User: The target is a coil containing protein from Pontosvirinae, possibly just one domain of it: MVKQEIQLSKKYVTKAHNAEQAGHKFELLFPQFKRMRMRKTCALTGLPMTRENSTIDRLDNRLGYLPANSAGVRNDVNQLKGQMEKLVSQTPDVEWEHILRMVQRTMKAIKEQEHDNA

The starting binder is a nanobody: QVQLQESGGGLVQAGGSLRLSCTVSGRTFNIIEEGWFRQAAGKGREFVAAMELDSGNTYHTDSVKGRFTISKDSAKNTMYLQMNSLKPEDTAVYYCAHESIIFARGGWKRETNWGQGTQVTVSS

Structure prediction before any mutation:
């Protein structure tokens, strides 16, 4: 209990310091940070996570660590999200709505193939 | 979209119990957790308890751990907060909340939908 609070406090100070060194505002209060770190599933995917394989993500990477712009996510999901954001930003005329449409069509095609094998 | 309605607040003596209810209606897309917050007079709104939508895992702020239990009846689309061993410092307006992560034009954002609040007063 006390050791866990000390470790969370260290992570909080480290996260705030690293955010400011990277030029991002850090406006999470410790209780807000702690609540996000208490999650046992990734806020983006619902996949299980631990405190060791998780982080706090800036949902819109143009903004800092604000309560409305932060969530507890798995590290690997956060990295995937970052790569997807980079690819979309580098692809002319492609917006997130087009990515959503592509994924929806892909999922529909996969489901149709599963039924064809029945 | 999401509409929340609390009930069950009131006046209770220290050591007593109350059960708060939160009925949820409307669209429930991208909800990541459901929970309870409270706001005492002259203070900011603070987290009390939450339940993760995907797993049903629950967590509580330290001051209520062991005394408050969050639960949900999915058939009735109703969330509860069972509050036992109440103390005067638990006096506050209690809000139920749904937190969502949504993708809107321009990127992801976190959105919180609040109920109207219900007063809980614990007398010494």
């Amino acid at each position: 209990m006390v050791k866990q609070e000390i470790q969370l406090s260290k992570k909080y100070v480290t996260k705030a310091h690293n955010a400011e060194q990277a030029g991002h505002k850090f406006e999470l209060l410790f209780p807000q940070f702690k609540r996000m770190r208490m999650r046992k599933t990734c806020a983006l995917t619902g996949l299980p996570m631990t405190r060791e394989n998780s982080t706090i993500d800036r949902l819109d990477n143009r903004l800092g660590y604000l309560p409305a712009n932060s969530a507890g996510v798995r590290n690997d999901v956060n990295q995937l999200k970052g790569q997807m954001e980079k690819l979309v930003s580098q692809t002319p005329d492609v917006e997130w709505e087009h990515i959503l449409r592509m994924v929806q069509r892909t999922m529909k095609a996969i489901k149709e193939q599963e039924h064809d094998n029945a | 979209q999401v509409q929340l309605q609390e009930s069950g607040g009131g006046l209770v003596q220290a050591g007593g119990s109350l059960r708060l209810s939160c009925t949820v209606s409307g669209r429930t897309f991208n909800i990541i957790e459901e929970g309870w917050f409270r706001q005492a007079a002259g203070k900011g709104r603070e987290f009390v308890a939450a339940m993760e939508l995907d797993s049903g895992n629950t967590y509580h702020t330290d001051s209520v751990k062991g005394r408050f239990t969050i639960s949900k009846d999915s058939a009735k689309n109703t969330m509860y907060l069972q509050m036992n061993s109440l103390k005067p410092e638990d006096t506050a307006v209690y809000y139920c909340a749904h937190e969502s992560i949504i993708f809107a034009r321009g990127g992801w954002k976190r959105e919180t939908n609040w109920g109207q609040g219900t007063q809980v007063t614990v007398s010494s």

Where do they meet?

Advisor: The target offers a basic stretch (Lys34, Arg35, Arg39, Lys40) and nonpolar side chains (Ala43, Leu44, Leu59, Trp96). The binder reaches them with its three CDR loops and some framework. All structures here are computed, and each effect reflects a model's rating of the interface rather than a measurement. Numbering runs sequentially along each chain, not by an antibody scheme. Each trial changes the binder and is compared with the reference, the best design so far.

User: What does p.Ile32Val do?

Advisor: Ile32, in CDR1, rests on target Ala43. Predicted affinity falls. Valine keeps that contact, but with one carbon fewer it may fill the space less well.

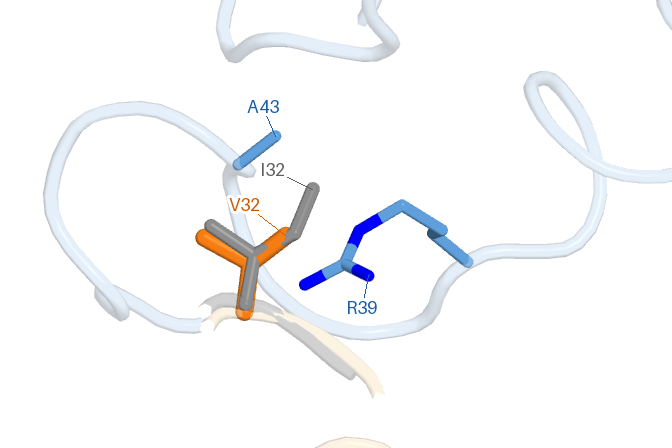
The p.Ile32Val change near target Arg39 and Ala43, with the old side chain gray, the new one orange and target residues blue. These views use one predicted model apiece and draw its polar contacts as dashes; the discussion ignores those that don't recur across predictions.

User: And p.Leu53Val?

Advisor: Leu53, in CDR2, has no consistent target contact. The variant scores above the reference and replaces it. Valine makes no contact either, but binder Glu52 gains a salt bridge to target Arg39, and binder Asp54 now meets target Thr41. The β-branched side chain may position its neighbours better.

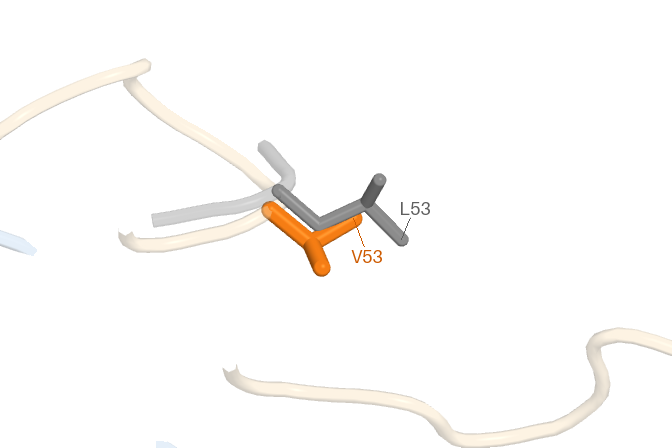
The p.Leu53Val change, with no target residue close enough to draw.

User: What about p.Glu33Asp with p.Gly107Ala?

Advisor: CDR1's Glu33 forms salt bridges with target Arg35 and Arg39, while CDR3's Gly107 makes no lasting contact. Predicted binding is stronger, so both changes carry forward. Asp33 keeps the Arg39 bridge, and Ala107 lies against target Asp60. Alanine's methyl could add packing and stiffen the loop, but neither change can be credited alone.

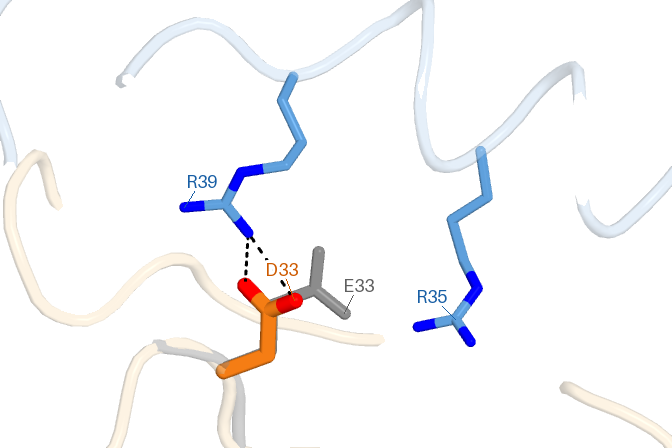
The p.Glu33Asp change with target Arg35 and Arg39.

User: How does p.Tyr59Pro fare?

Advisor: In this reference, CDR2's Tyr59 has no firm hold on the target. Predicted affinity is about level, and tyrosine stays. Proline makes no contact either, suggesting the ring contributes little here.

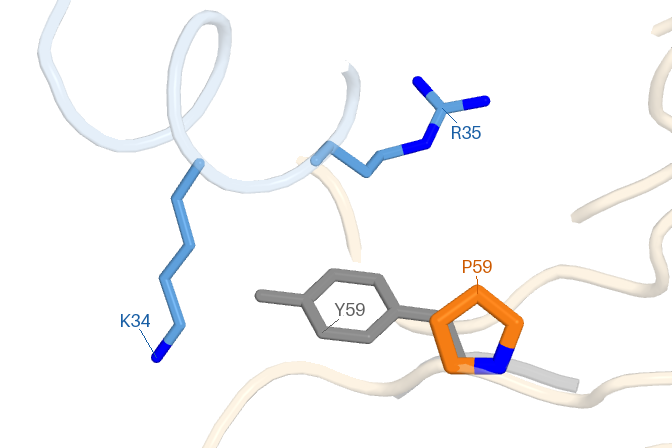
The p.Tyr59Pro change near target Lys34 and Arg35.

User: And p.Ile101Phe?

Advisor: Ile101, in CDR3, sits against target Leu59. This design scores below the reference. Phenylalanine reaches target Ala43, Leu44, Leu59 and Ala71, but the binder loses Glu52's bridge to target Arg39 and Asp54's contact with target Thr41. The bulkier ring may nudge CDR2 out of place.

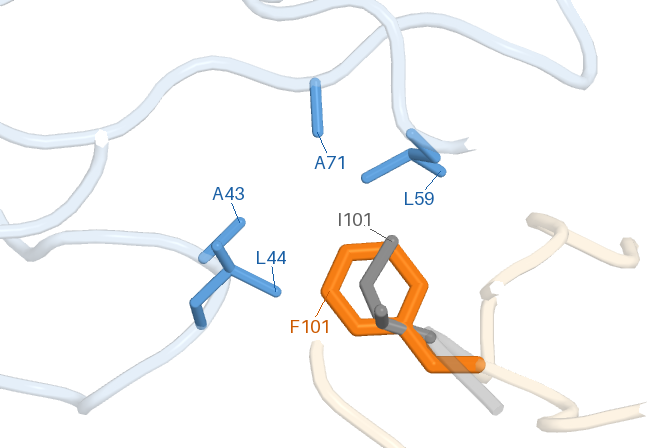
The p.Ile101Phe change with target Ala43, Leu44, Leu59 and Ala71.

User: What happens with p.Arg110Ser?

Advisor: CDR3's Arg110 packs against target Ala68, pairs with it backbone to backbone, and hydrogen-bonds to the backbone of target Ser70. It also lies near target Arg35, a like charge. Predicted binding is weaker. Serine keeps the Ala68 contacts but loses the Ser70 bond, and binder Ile101 leaves target Leu59. Arginine's reach apparently outweighs any repulsion.

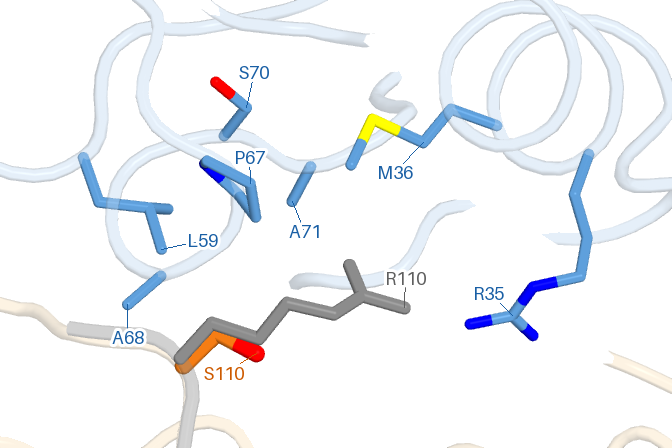
The p.Arg110Ser change with target residues including Arg35, Ala68 and Ser70.

User: And p.Phe29Ser?

Advisor: Phe29, in CDR1, does not reliably touch the target. Predicted affinity rises, making this the new reference. Serine also stays clear of the target, so contacts do not explain the gain.

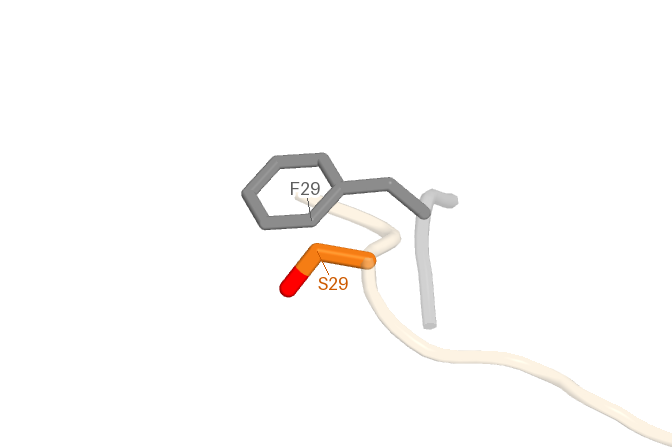
The p.Phe29Ser change, with no target residue within drawing range.

User: What of p.Asn30Gly plus p.Phe103Leu?

Advisor: CDR1's Asn30 has no regular partner, while CDR3's Phe103 packs against target Trp96. The pair scores below the reference. Neither new residue holds the target. CDR1 contacts also shift: Ile31 replaces Ile32 on target Ala43, and Asp33 loses a bridge to target Arg35 that it makes in this reference. Lost aromatic packing or a looser loop could be responsible.

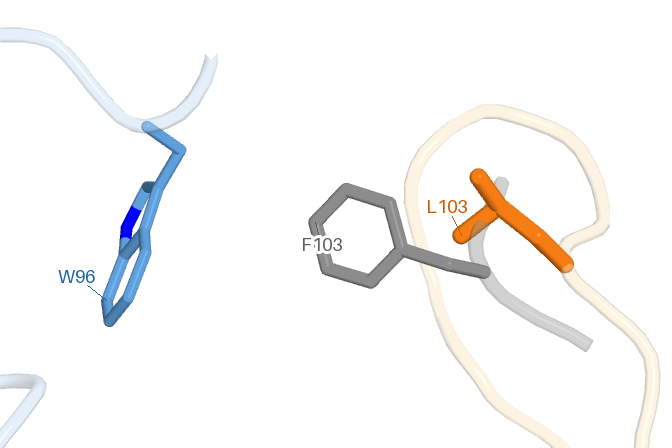
The p.Phe103Leu change with target Trp96.

User: How about p.Glu52Asp?

Advisor: CDR2's Glu52 lies along target Arg39 and Lys40, bridges to Arg39, and hydrogen-bonds to Thr41 and the backbones of Lys40 and Thr41. Predicted affinity falls. Aspartate retains the salt bridge and a Thr41 bond but loses both backbone bonds, probably because it is too short.

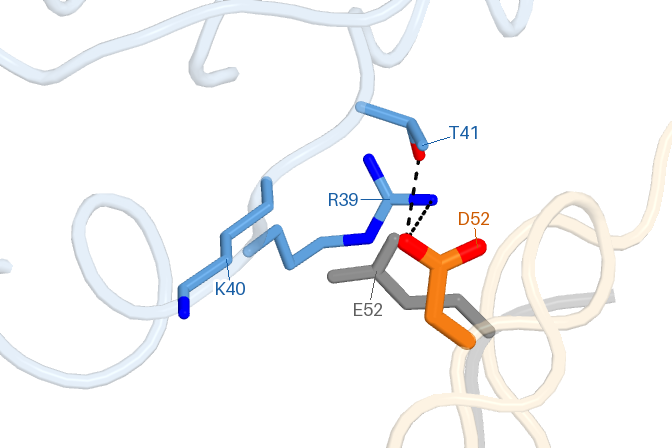
The p.Glu52Asp change with target Arg39, Lys40 and Thr41.

User: And p.Asp33Val with p.Ser55Phe?

Advisor: Asp33 pairs with target Arg35 and Arg39, and CDR2's Ser55 only grazes target Thr41. Predicted binding is far weaker. The model finds no reliable placement, so new contacts cannot be read. Losing the charge, adding a bulky ring, or both may be the cause.

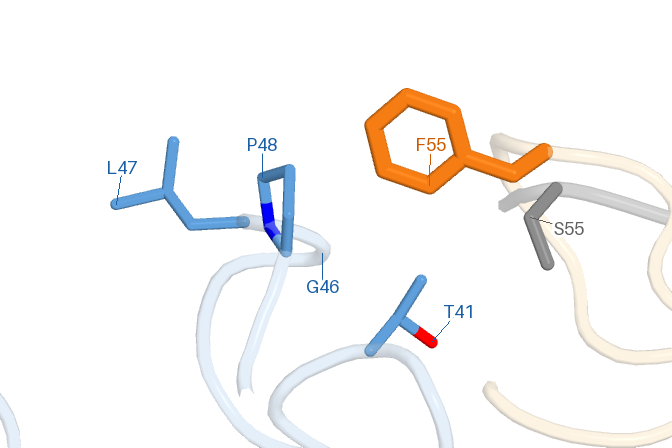
The p.Ser55Phe change near target Thr41, Gly46, Leu47 and Pro48.

User: What about p.Asp33Ser with p.Asp54Glu?

Advisor: Asp33 bridges those two arginines, while CDR2's Asp54 rests on target Thr41 and Gly46. The variant scores far below the reference. Ser33 offers only a hydrogen bond to Arg39, and Glu54 keeps only Gly46. The lost salt bridges are a likely cause, though the changes are not separated.

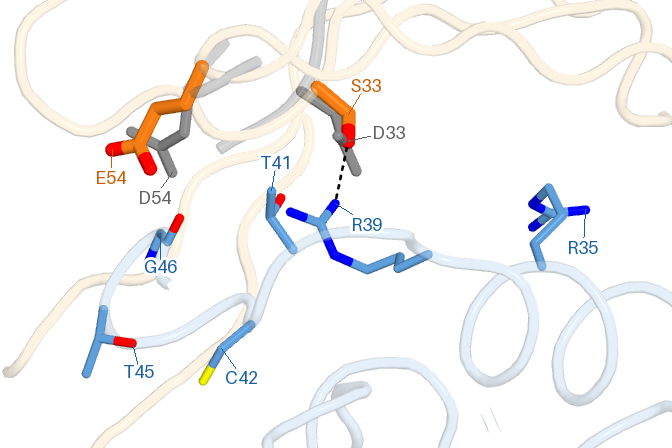
The p.Asp33Ser and p.Asp54Glu changes with target residues including Arg35, Arg39, Thr41 and Gly46.

User: And p.Asp33Glu with p.Lys109Val?

Advisor: Asp33 holds the same arginines, and CDR3's Lys109 brushes target Leu59 and Ala68. Predicted affinity falls. Glu33 makes both bridges and Val109 remains peripheral, but framework Asp62 loses its salt bridge to target Lys34. A small shift in docking may be involved, arising from either change.

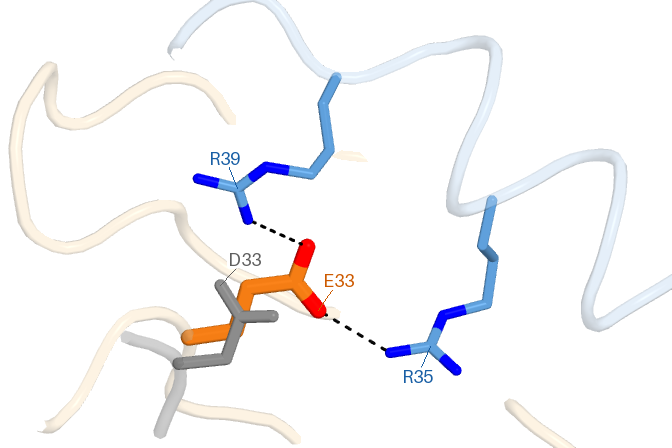
The p.Asp33Glu change with target Arg35 and Arg39.

User: What does p.Trp108Phe do?

Advisor: Trp108, in CDR3, lies against target Leu59 and Lys81. Predicted binding is essentially unchanged, so the reference stands. Phenylalanine keeps both contacts and adds target Trp96, suggesting either aromatic ring serves.

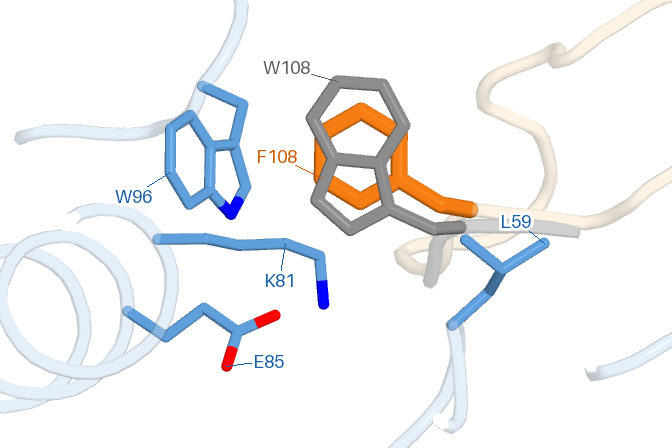
The p.Trp108Phe change with target Leu59, Lys81, Glu85 and Trp96.

User: What about p.Ile32Val on the current reference?

Advisor: Ile32 still rests on target Ala43. The variant scores below the reference. This time valine loses the contact, and although neighbours gain some packing, the bridges from binder Asp33 to target Arg35 and binder Glu52 to target Arg39 disappear. Both trials suggest isoleucine's extra carbon helps seat CDR1.

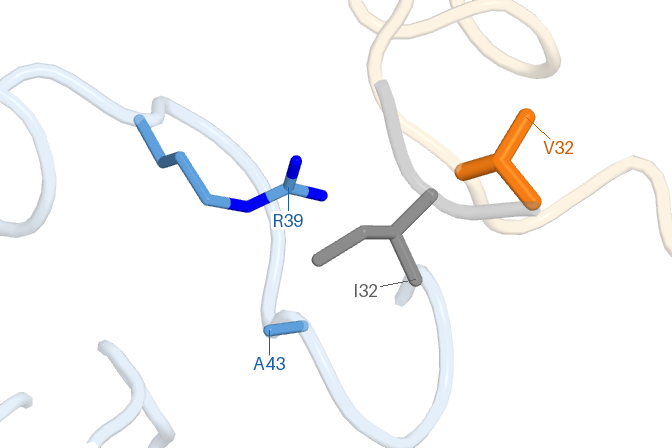
The p.Ile32Val change on the current reference, near target Arg39 and Ala43.

User: And p.Ile101Lys with p.Lys109Ile?

Advisor: Ile101 now packs against target Leu44 and Leu59, while Lys109 skims target Leu59 and Ala68. Predicted affinity falls sharply, and no trustworthy complex emerges. Placing a charge against leucines is plausibly costly, though the change at 109 may contribute.

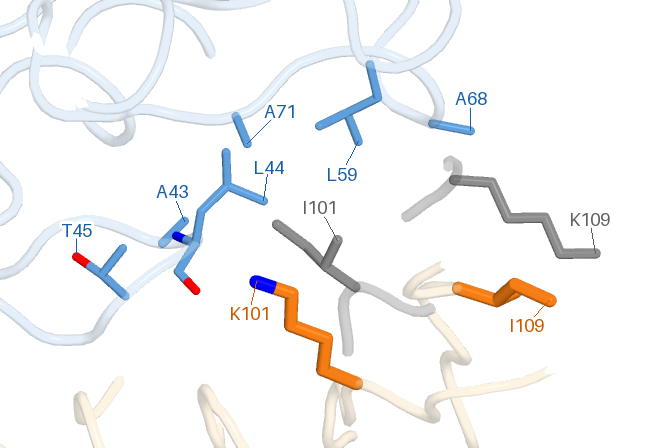
The p.Ile101Lys and p.Lys109Ile changes laid onto the reference pose, with target residues including Leu44, Leu59 and Ala68.

User: Which design is best overall?

Advisor: The one carrying p.Phe29Ser, p.Glu33Asp, p.Leu53Val and p.Gly107Ala. It scores far above the start, with a confidently predicted interface: QVQLQESGGGLVQAGGSLRLSCTVSGRTSNIIDEGWFRQAAGKGREFVAAMEVDSGNTYHTDSVKGRFTISKDSAKNTMYLQMNSLKPEDTAVYYCAHESIIFARGAWKRETNWGQGTQVTVSS

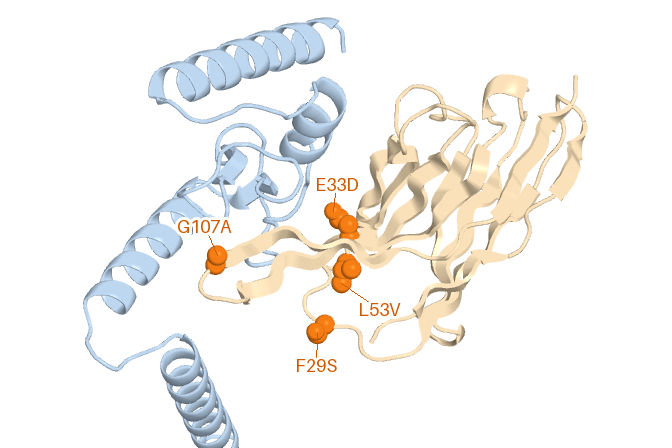
The final complex, with the target pale blue, the binder pale orange and side chains that differ from the start as orange spheres.

User: So what does this target want?

Advisor: The predictions favor acidic side chains facing its basic stretch: binder Asp33 and Glu99 at target Arg35, Asp33 and Glu52 at target Arg39, and Asp62 at target Lys34. Position 52 does better with glutamate, which reaches the target backbone.

On the nonpolar surface, they favor binder Ile32 on target Ala43, Ile101 on target Leu44 and Leu59, and an aromatic at 108. Binder Phe103 on target Trp96 is probably worth keeping, and Arg110 supplies a bond to the backbone of target Ser70. Binder Ser29 and Val53 help without direct contact, while Ala107 helps or is tolerated alongside Asp33.

Avoid shortening binder residues 32, 52 or 110, or placing phenylalanine at 101. Neutralizing 33 and putting lysine at 101 accompany the largest predicted losses, though each comes with a second change.